# An antibody against a helical DUF4404 protein

The starting design was an antibody Fv that sat against a largely helical, acid-rich face of a DUF4404 domain-containing protein from Chlorobiaceae.

Target: MEKQKLQELLEELHKELEQTSAVDESTTERLEALKADIGRFVKNEASLEECDEGFQENLRDAVSDFEVQHPKLSMAIQYVLDNLARMGF

Starting design: VH: EVQLVESGGGLVQPGGSLRLSCAASGFTFSYYAMHWVRQAPGKGLEWVASIRVRGGTTYYADSVKGRFTISADTSKNTAYLQMNSLRAEDTAVYYCARGAQSGFSSYYQIMDYWGQGTLVTVSS VL: DIQMTQSPSSLSASVGDRVTITCRASQDIRKRLAWYQQKPGKAPKLLIYSASTLQSGVPSRFSGSRSGTDFTLTISSLQPEDFATYYCQQSYSYKTPITFGQGTKVEIK

The predicted pose of the binder on its target:
């Protein structure tokens, strides 16, 4: 149940990432990398074991980085983090 | 254009110390992992150490734990390898390499850009 | 630690030959394997990651495949610039040391 919910949340995050753009090069570099990471889940090229501490730190950083200018994206990331926490990650 | 330039190699006696530098340019340094990989003369590649630059988390090969320290200075876009208590078996060309920007370990351990290497010789 | 056993240690081939290099992991690493090319006196260059994904700018004569814990690098038609040493590298987990295969030297026949 939580694994299926995680997949749904990752798919929603991926859609939100595809709809998000930025004007500065550093933020664009960040968005493209995050989109690639999440896209690997959507394409079944990544699995739950890849939700390690480094991945979670990357997501927490992104929540903080995007909460002011991209609140919908930041919220989508937070839902993934919350679901991972419920799963014991 | 991504560039990595190592420096600080040289001749040192057993038990000595040396600090290697890897100057990085052409990318946002704090978003990446950096690695040191060494190659003894005529031998294969051996991973030495890694750092996730933004978080500062470090990883070491067993052969260098307690003797080597990897670090990064984001104000200088430079990674360092402090090598203490050097031994003859540490003689190698030392490469720095950039890990791909990814939260997945399977991707940040992929070394997409490498420097030219710097030679460290440990001999009496 | 995850050991990567690479074979052969060396091979001789002619321009135009099909060359196959094998790397075996000591445990399941899924598709988390990269291939590097190194020419004498130069740094390694990334060829393939995730077992079969070609790095940007790498010629299409290079390909990678996986069968369980066995990974294969294939050069479909060897070119003069392909004479080099090739290394596999596992990228399975941040909790395990990064390890390389011992290398395969491809020499002109």

All structures and binding changes here were computed by a prediction model, not measured. Residues are numbered sequentially along each chain, without an antibody numbering scheme.

CDR-H3 lay at the centre, with heavy Phe104 nestled among target Asp37, Arg40, Phe41, Ala46, Glu50 and Phe55. CDR-H1 hydrogen-bonded to target Ser26 and Glu29. Heavy Arg54 formed salt bridges with target Asp61 and Asp65, while light Arg30 and Arg32 paired with target Glu49 and Glu50, respectively. Each mutant was made from, and compared with, the best design so far, called the template.

## CDR-H3 and the neighbouring light chain

The predicted consequence of heavy S102E + heavy G103A + light R32K was greatly weakened binding. The model could not place this mutant reliably. In the template, heavy Ser102 hydrogen-bonded to target Asp37, and the backbone of heavy Gly103 bonded to target Asp37 and Phe55. Glutamate may have repelled the aspartate, alanine may have crowded the backbone, or lysine may have paired less well with target Glu50.

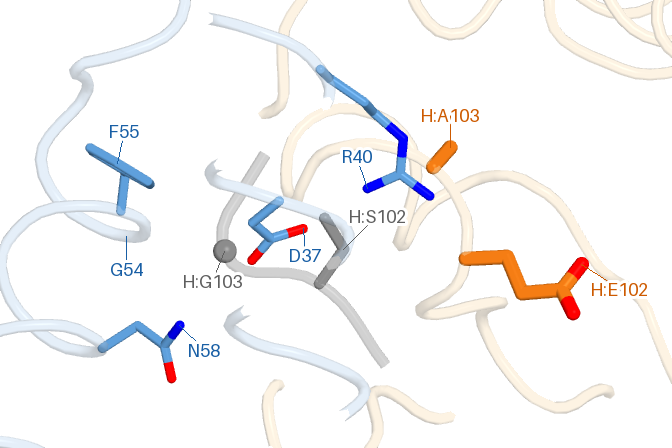
Heavy S102E + G103A laid onto the template's pose near target Asp37, Arg40 and Phe55, with old side chains gray, new ones orange and target residues blue. Throughout, dashed lines are the polar contacts of just the one model drawn; the text follows the consensus of the predictions, so the two can differ.

In the heavy Y108M + light R32H + light Y94D mutant, the modelled bond with the target was far stronger than in the template. The contacts did not explain why. Light His32 gave up the salt bridge to target Glu50, light Asp94 replaced packing against target Asp52 with a close pairing of negative charges, and heavy position 108 made no lasting contact before or after. This mutant became the template.

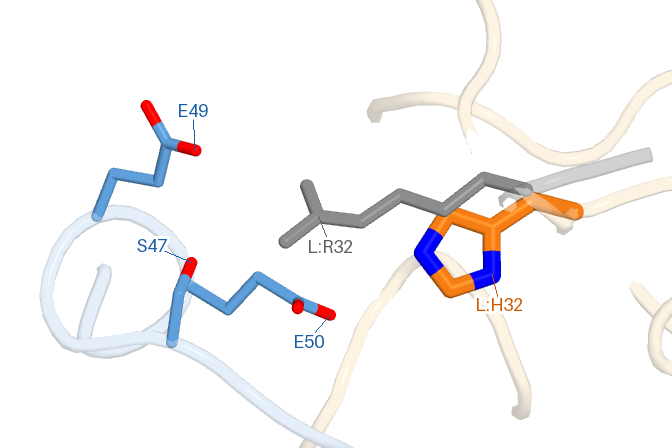
Light R32H beside target Ser47, Glu49 and Glu50.

For heavy A100M + F104H, binding was expected to be stronger than the template's. Heavy His104 kept most of phenylalanine's packing and hydrogen-bonded to target Arg40. A compact polar ring plausibly suited a site lined with both aromatic and charged residues, although heavy Met100, without a steady contact of its own, may have helped shape the loop. Both mutations were carried forward.

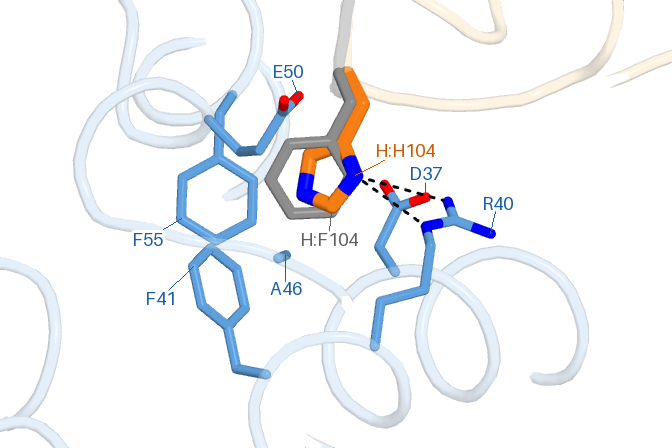
Heavy F104H among target Asp37, Arg40, Phe41, Glu50 and Phe55.

Predicted affinity after heavy H104R + S105K stood far below the template's. No dependable pose emerged. The mutations removed the ring beside target Phe41 and Phe55 and the serine that hydrogen-bonded to target Asp52. Despite the nearby acids, long positive side chains may have fitted poorly, particularly beside target Arg40.

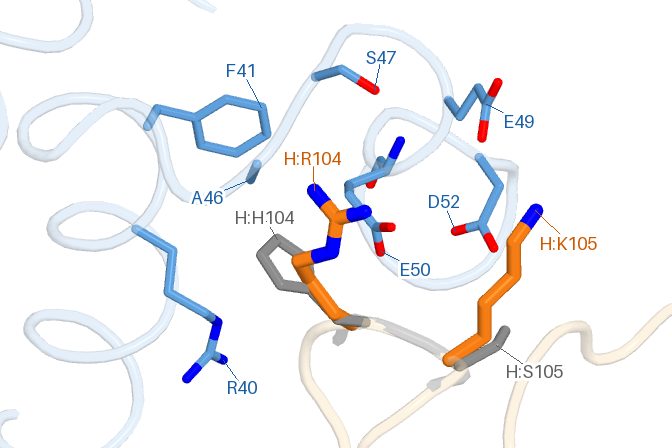
Heavy H104R + S105K laid onto the template's pose near target Arg40, Phe41, Glu50 and Asp52.

## The heavy-chain loops along the helices

With heavy R52N + G103W, the modelled complex seemed more loosely bound. Heavy Arg52 had only grazed target Gly54, and asparagine made no steady contact. Heavy Trp103 packed widely, including against target Ala33, Leu34 and Phe66, but lost glycine's backbone bond to target Phe55. The antibody shifted, gaining some hydrogen bonds while losing others between CDR-H1 and target Ser26 and Glu29. Making room for tryptophan may have cost more than its packing returned.

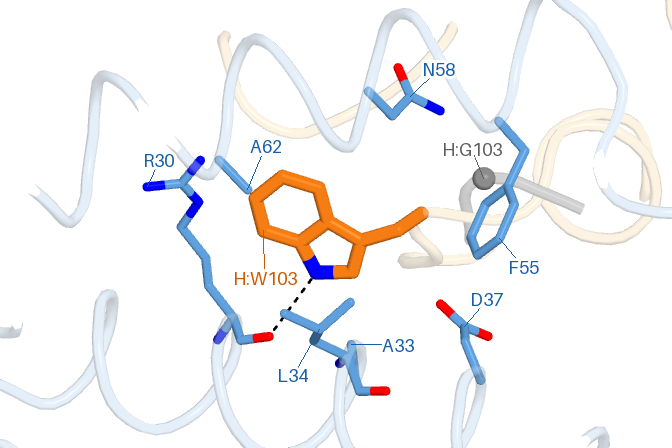
Heavy G103W among target Arg30, Ala33, Leu34, Asp37 and Asn58.

The model's output for heavy T28I + Y107W was severely impaired binding. Heavy Trp107 reached beyond tyrosine's contact with target Arg40, packing more broadly and hydrogen-bonding to target Glu50. Heavy Ile28, however, lacked the hydroxyl of threonine, which had bonded to target Ser26 and Glu29, and neighbouring contacts disappeared too. Gains at the centre apparently could not offset losses at this edge.

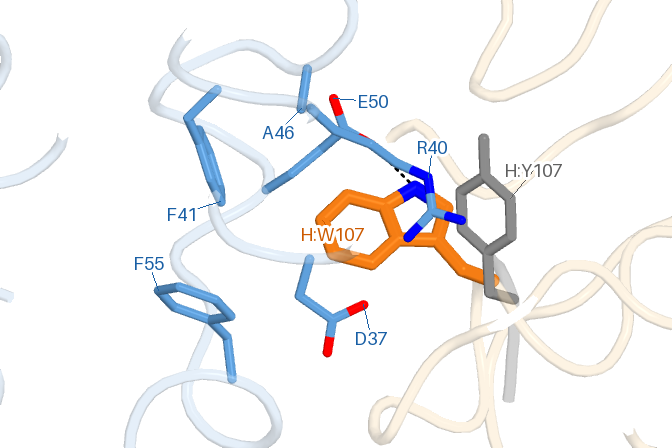
Heavy Y107W near target Asp37, Arg40, Phe41 and Glu50.

Heavy T28E + R54Y + S106H resulted in much weaker predicted binding. The model found no convincing placement. Glutamate put a negative charge where threonine had bonded to target Glu29, tyrosine could not replace the salt bridges to target Asp61 and Asp65, and histidine displaced a serine bonded to target Glu50. Any of these could have contributed.

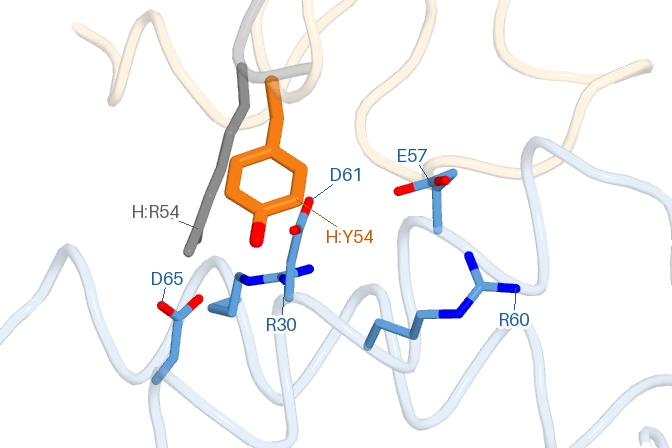
Heavy R54Y laid onto the template's pose near target Arg30, Asp61 and Asp65.

In the heavy R52Y + S105T mutant, the computed bond was far weaker than in the template. Tyrosine lost only a faint contact with target Gly54, but threonine lost serine's hydrogen bond to target Asp52, and heavy Ser106 let go of target Glu50. Since threonine retains a hydroxyl, its extra methyl group may have disturbed the loop's geometry.

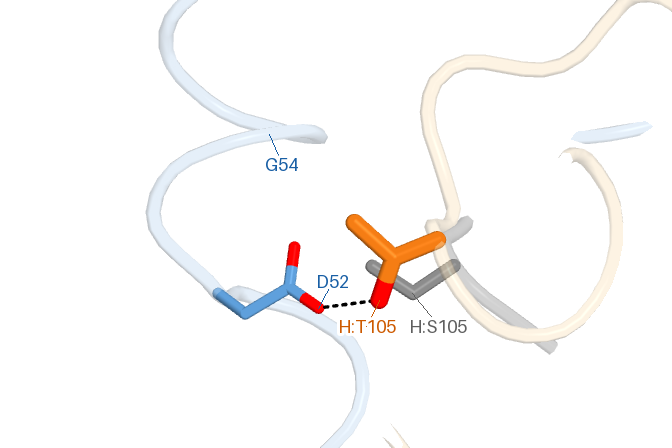
Heavy S105T beside target Asp52 and Gly54.

## CDR-H1 around target Ser26 and Glu29

For heavy Y31G + Y107F, expected binding was much weaker than the template's. Heavy Phe107 still leaned on target Arg40. Glycine, though, gave up heavy Tyr31's hydrogen bond to target Ser26 and its packing against target Glu29 and Arg30, and heavy Thr28 and Tyr32 lost contacts as well. This suggested that the CDR-H1 residues held one another in place.

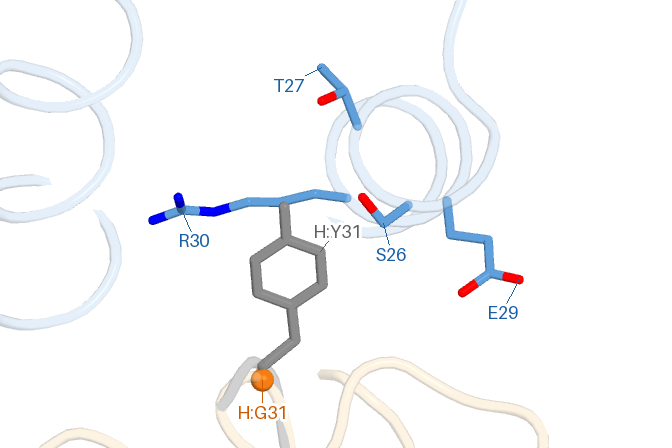
Heavy Y31G near target Ser26, Glu29 and Arg30.

Computed affinity after heavy T28I + light R30L + light Y92N fell far below the template's. Heavy Ile28 rested against target Ser26 without threonine's hydrogen bonds, and both CDR-H1 tyrosines lost bonds too. Light Leu30 forfeited salt bridges to target Glu49 and Glu50, while light Asn92 lost a marginal contact with target Glu49. Hydrophobic side chains seemed a poor match for these polar patches.

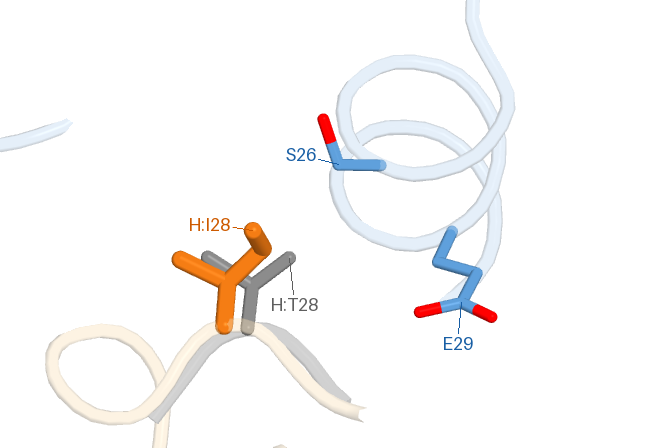
Heavy T28I beside target Ser26 and Glu29.

With heavy Y32W + R54K, the predicted complex looked much more loosely bound. Tryptophan preserved tyrosine's hydrogen bonding and packing with target Glu29, but heavy Tyr31 and Gln101 lost contacts nearby. Lysine kept the salt bridge to target Asp65 and lost the one to Asp61. Arginine's broad, forked tip may have been better at spanning both acids, and the larger ring may have jostled its neighbours.

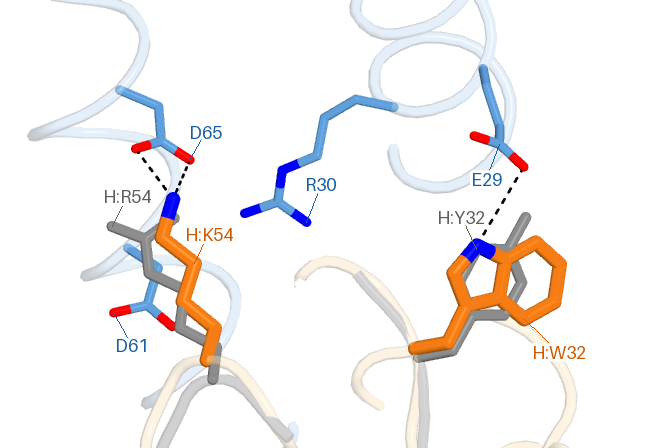
Heavy Y32W + R54K with target Glu29, Arg30, Asp61 and Asp65.

## CDR-H3 around target Asp37 and Arg40

For heavy S102T + light D94E, the model reported sharply impaired binding. Threonine only brushed target Asp37, where serine had hydrogen-bonded, and heavy His104 lost its bond to target Arg40. Light Glu94 no longer sat close to target Asp52 and just skimmed target Glu53. Any relief of repulsion was insufficient, perhaps because the branched threonine fitted poorly in CDR-H3.

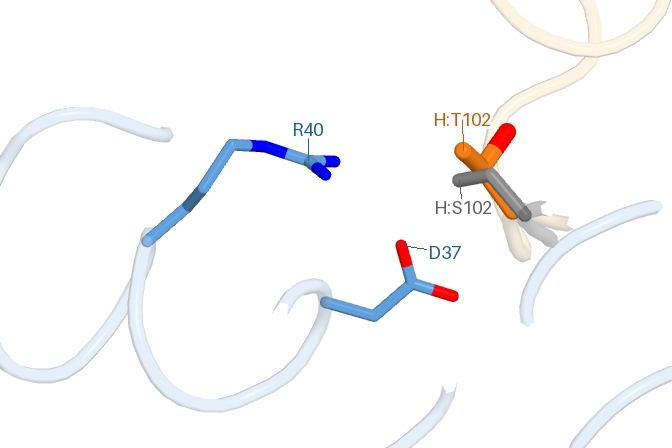
Heavy S102T beside target Asp37 and Arg40.

The computed effect of heavy Q101V + H104Y was a large loss of binding. Valine still packed against target Ala33 but could not make glutamine's hydrogen bond to the backbone of target Glu29. Tyrosine occupied histidine's site without the bond to target Arg40 or the packing against Phe41, and heavy Ser105 released target Asp52. Packing alone apparently did not replace these polar contacts.

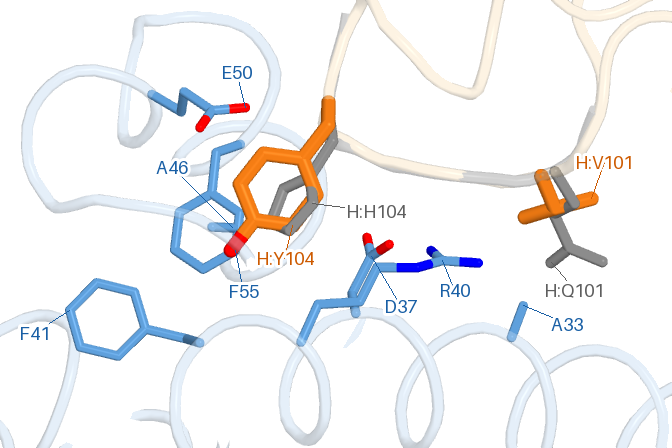
Heavy Q101V + H104Y among target Ala33, Asp37, Arg40, Phe41 and Phe55.

In the heavy Y32H + S102R + H104Q mutant, the predicted hold on the target was far weaker than in the template. Its placement was too uncertain to read contacts from. Replacing the small serine at target Asp37 with arginine, removing the ring at target Phe41 and Phe55, and shortening the side chain at target Glu29 were all plausible causes.

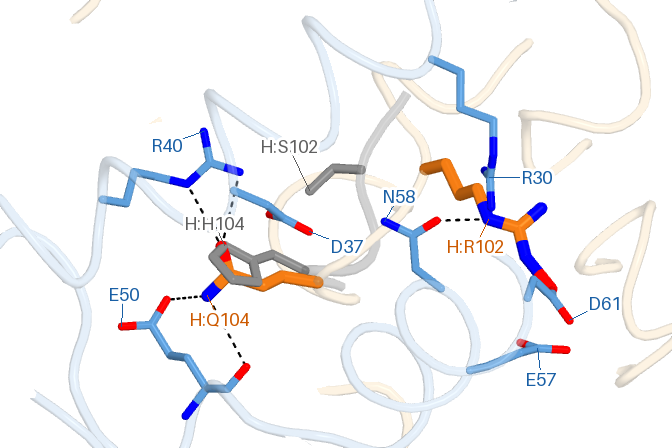
Heavy S102R + H104Q with target Asp37, Arg40, Glu50 and Asn58.

## The CDR-H1 and CDR-L1 edges

For heavy F27V + T28A + Y107N, binding was expected to fall far short of the template's. The model settled on no reliable pose. Heavy Phe27 had hardly touched target Glu29, though it may have supported CDR-H1 from within. Alanine removed the hydroxyl that served target Ser26 and Glu29, and asparagine removed the ring lying against target Arg40.

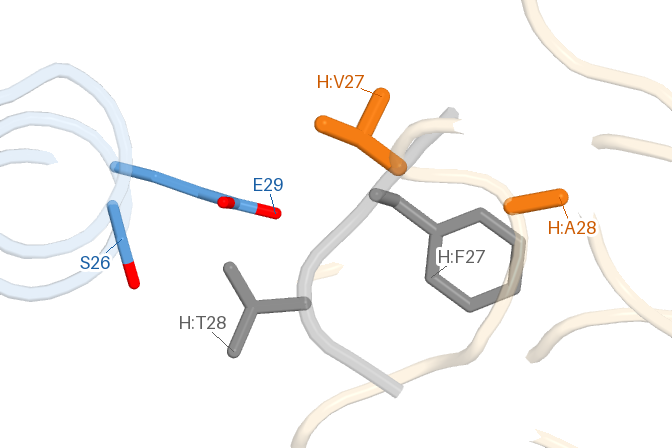
Heavy F27V + T28A laid onto the template's pose beside target Ser26 and Glu29.

Modelled affinity after heavy Y32K + light R30T lay far below the template's. Again the pose was unresolved. Lysine might have complemented target Glu29 in charge, but it replaced a tyrosine that both packed and hydrogen-bonded there. Short, neutral threonine could not reproduce light Arg30's salt bridges to target Glu49 and Glu50, so both edges may have suffered.

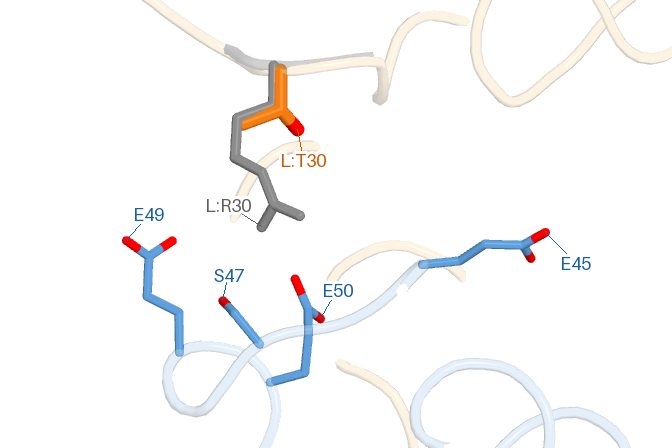
Light R30T laid onto the template's pose near target Glu49 and Glu50.

With heavy Y107R + light R30L, the computed complex appeared far less tightly bound. Heavy Arg107 still lay against target Arg40, but now brought like charges together. Light Leu30 kept only a glancing contact with target Glu49, and heavy Gln101 lost its bond to the target backbone. Added repulsion and missing salt bridges were likely contributors.

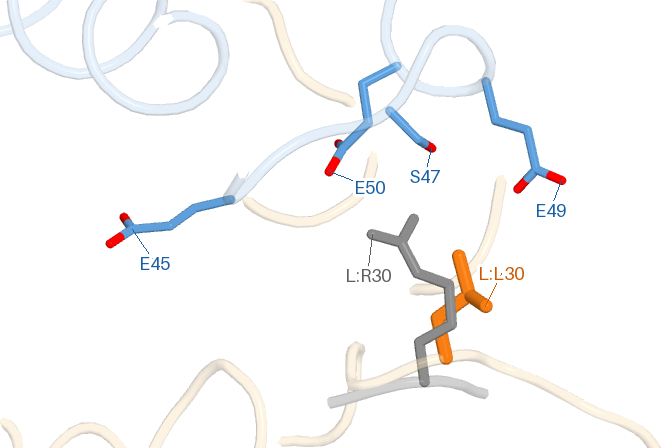
Light R30L near target Glu45, Ser47, Glu49 and Glu50.

## The whole interface

The best design carried heavy A100M + F104H + Y108M and light R32H + Y94D, and was predicted to bind far better than the start, with a confidently modelled interface. Its mutations arrived in groups, so none could be credited alone.

Final design: VH: EVQLVESGGGLVQPGGSLRLSCAASGFTFSYYAMHWVRQAPGKGLEWVASIRVRGGTTYYADSVKGRFTISADTSKNTAYLQMNSLRAEDTAVYYCARGMQSGHSSYMQIMDYWGQGTLVTVSS VL: DIQMTQSPSSLSASVGDRVTITCRASQDIRKHLAWYQQKPGKAPKLLIYSASTLQSGVPSRFSGSRSGTDFTLTISSLQPEDFATYYCQQSYSDKTPITFGQGTKVEIK

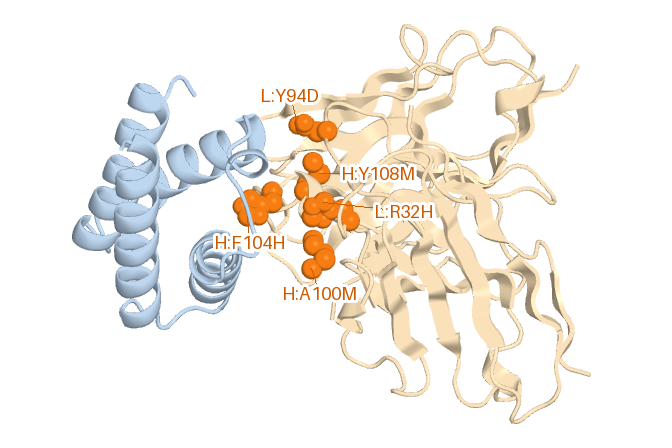
The final complex, with the target pale blue, the binder pale orange and side chains that differ from the start as orange spheres.

At the centre, the predictions favored a CDR-H3 with small, closely fitted polar residues: heavy Ser102, Ser105 and Ser106 bonding to target Asp37, Asp52 and Glu50, and heavy Gly103 allowing the backbones to meet. Alongside them were a compact polar ring at heavy 104, an uncharged ring at heavy 107 against target Arg40, and heavy Gln101 reaching the target backbone.

At the edges, they favored hydroxyl-bearing heavy Thr28, Tyr31 and Tyr32 around target Ser26 and Glu29, and arginines facing paired acids: heavy Arg54 at target Asp61 and Asp65, and light Arg30 at target Glu49 and Glu50.

As far as grouped mutations could show, the predictions argued against extra bulk at heavy 102, 103 and 105, positive charge beside target Arg40, and loss of the edge hydrogen bonds or salt bridges. Even mutants with broader central packing fared worse when those edge contacts gave way.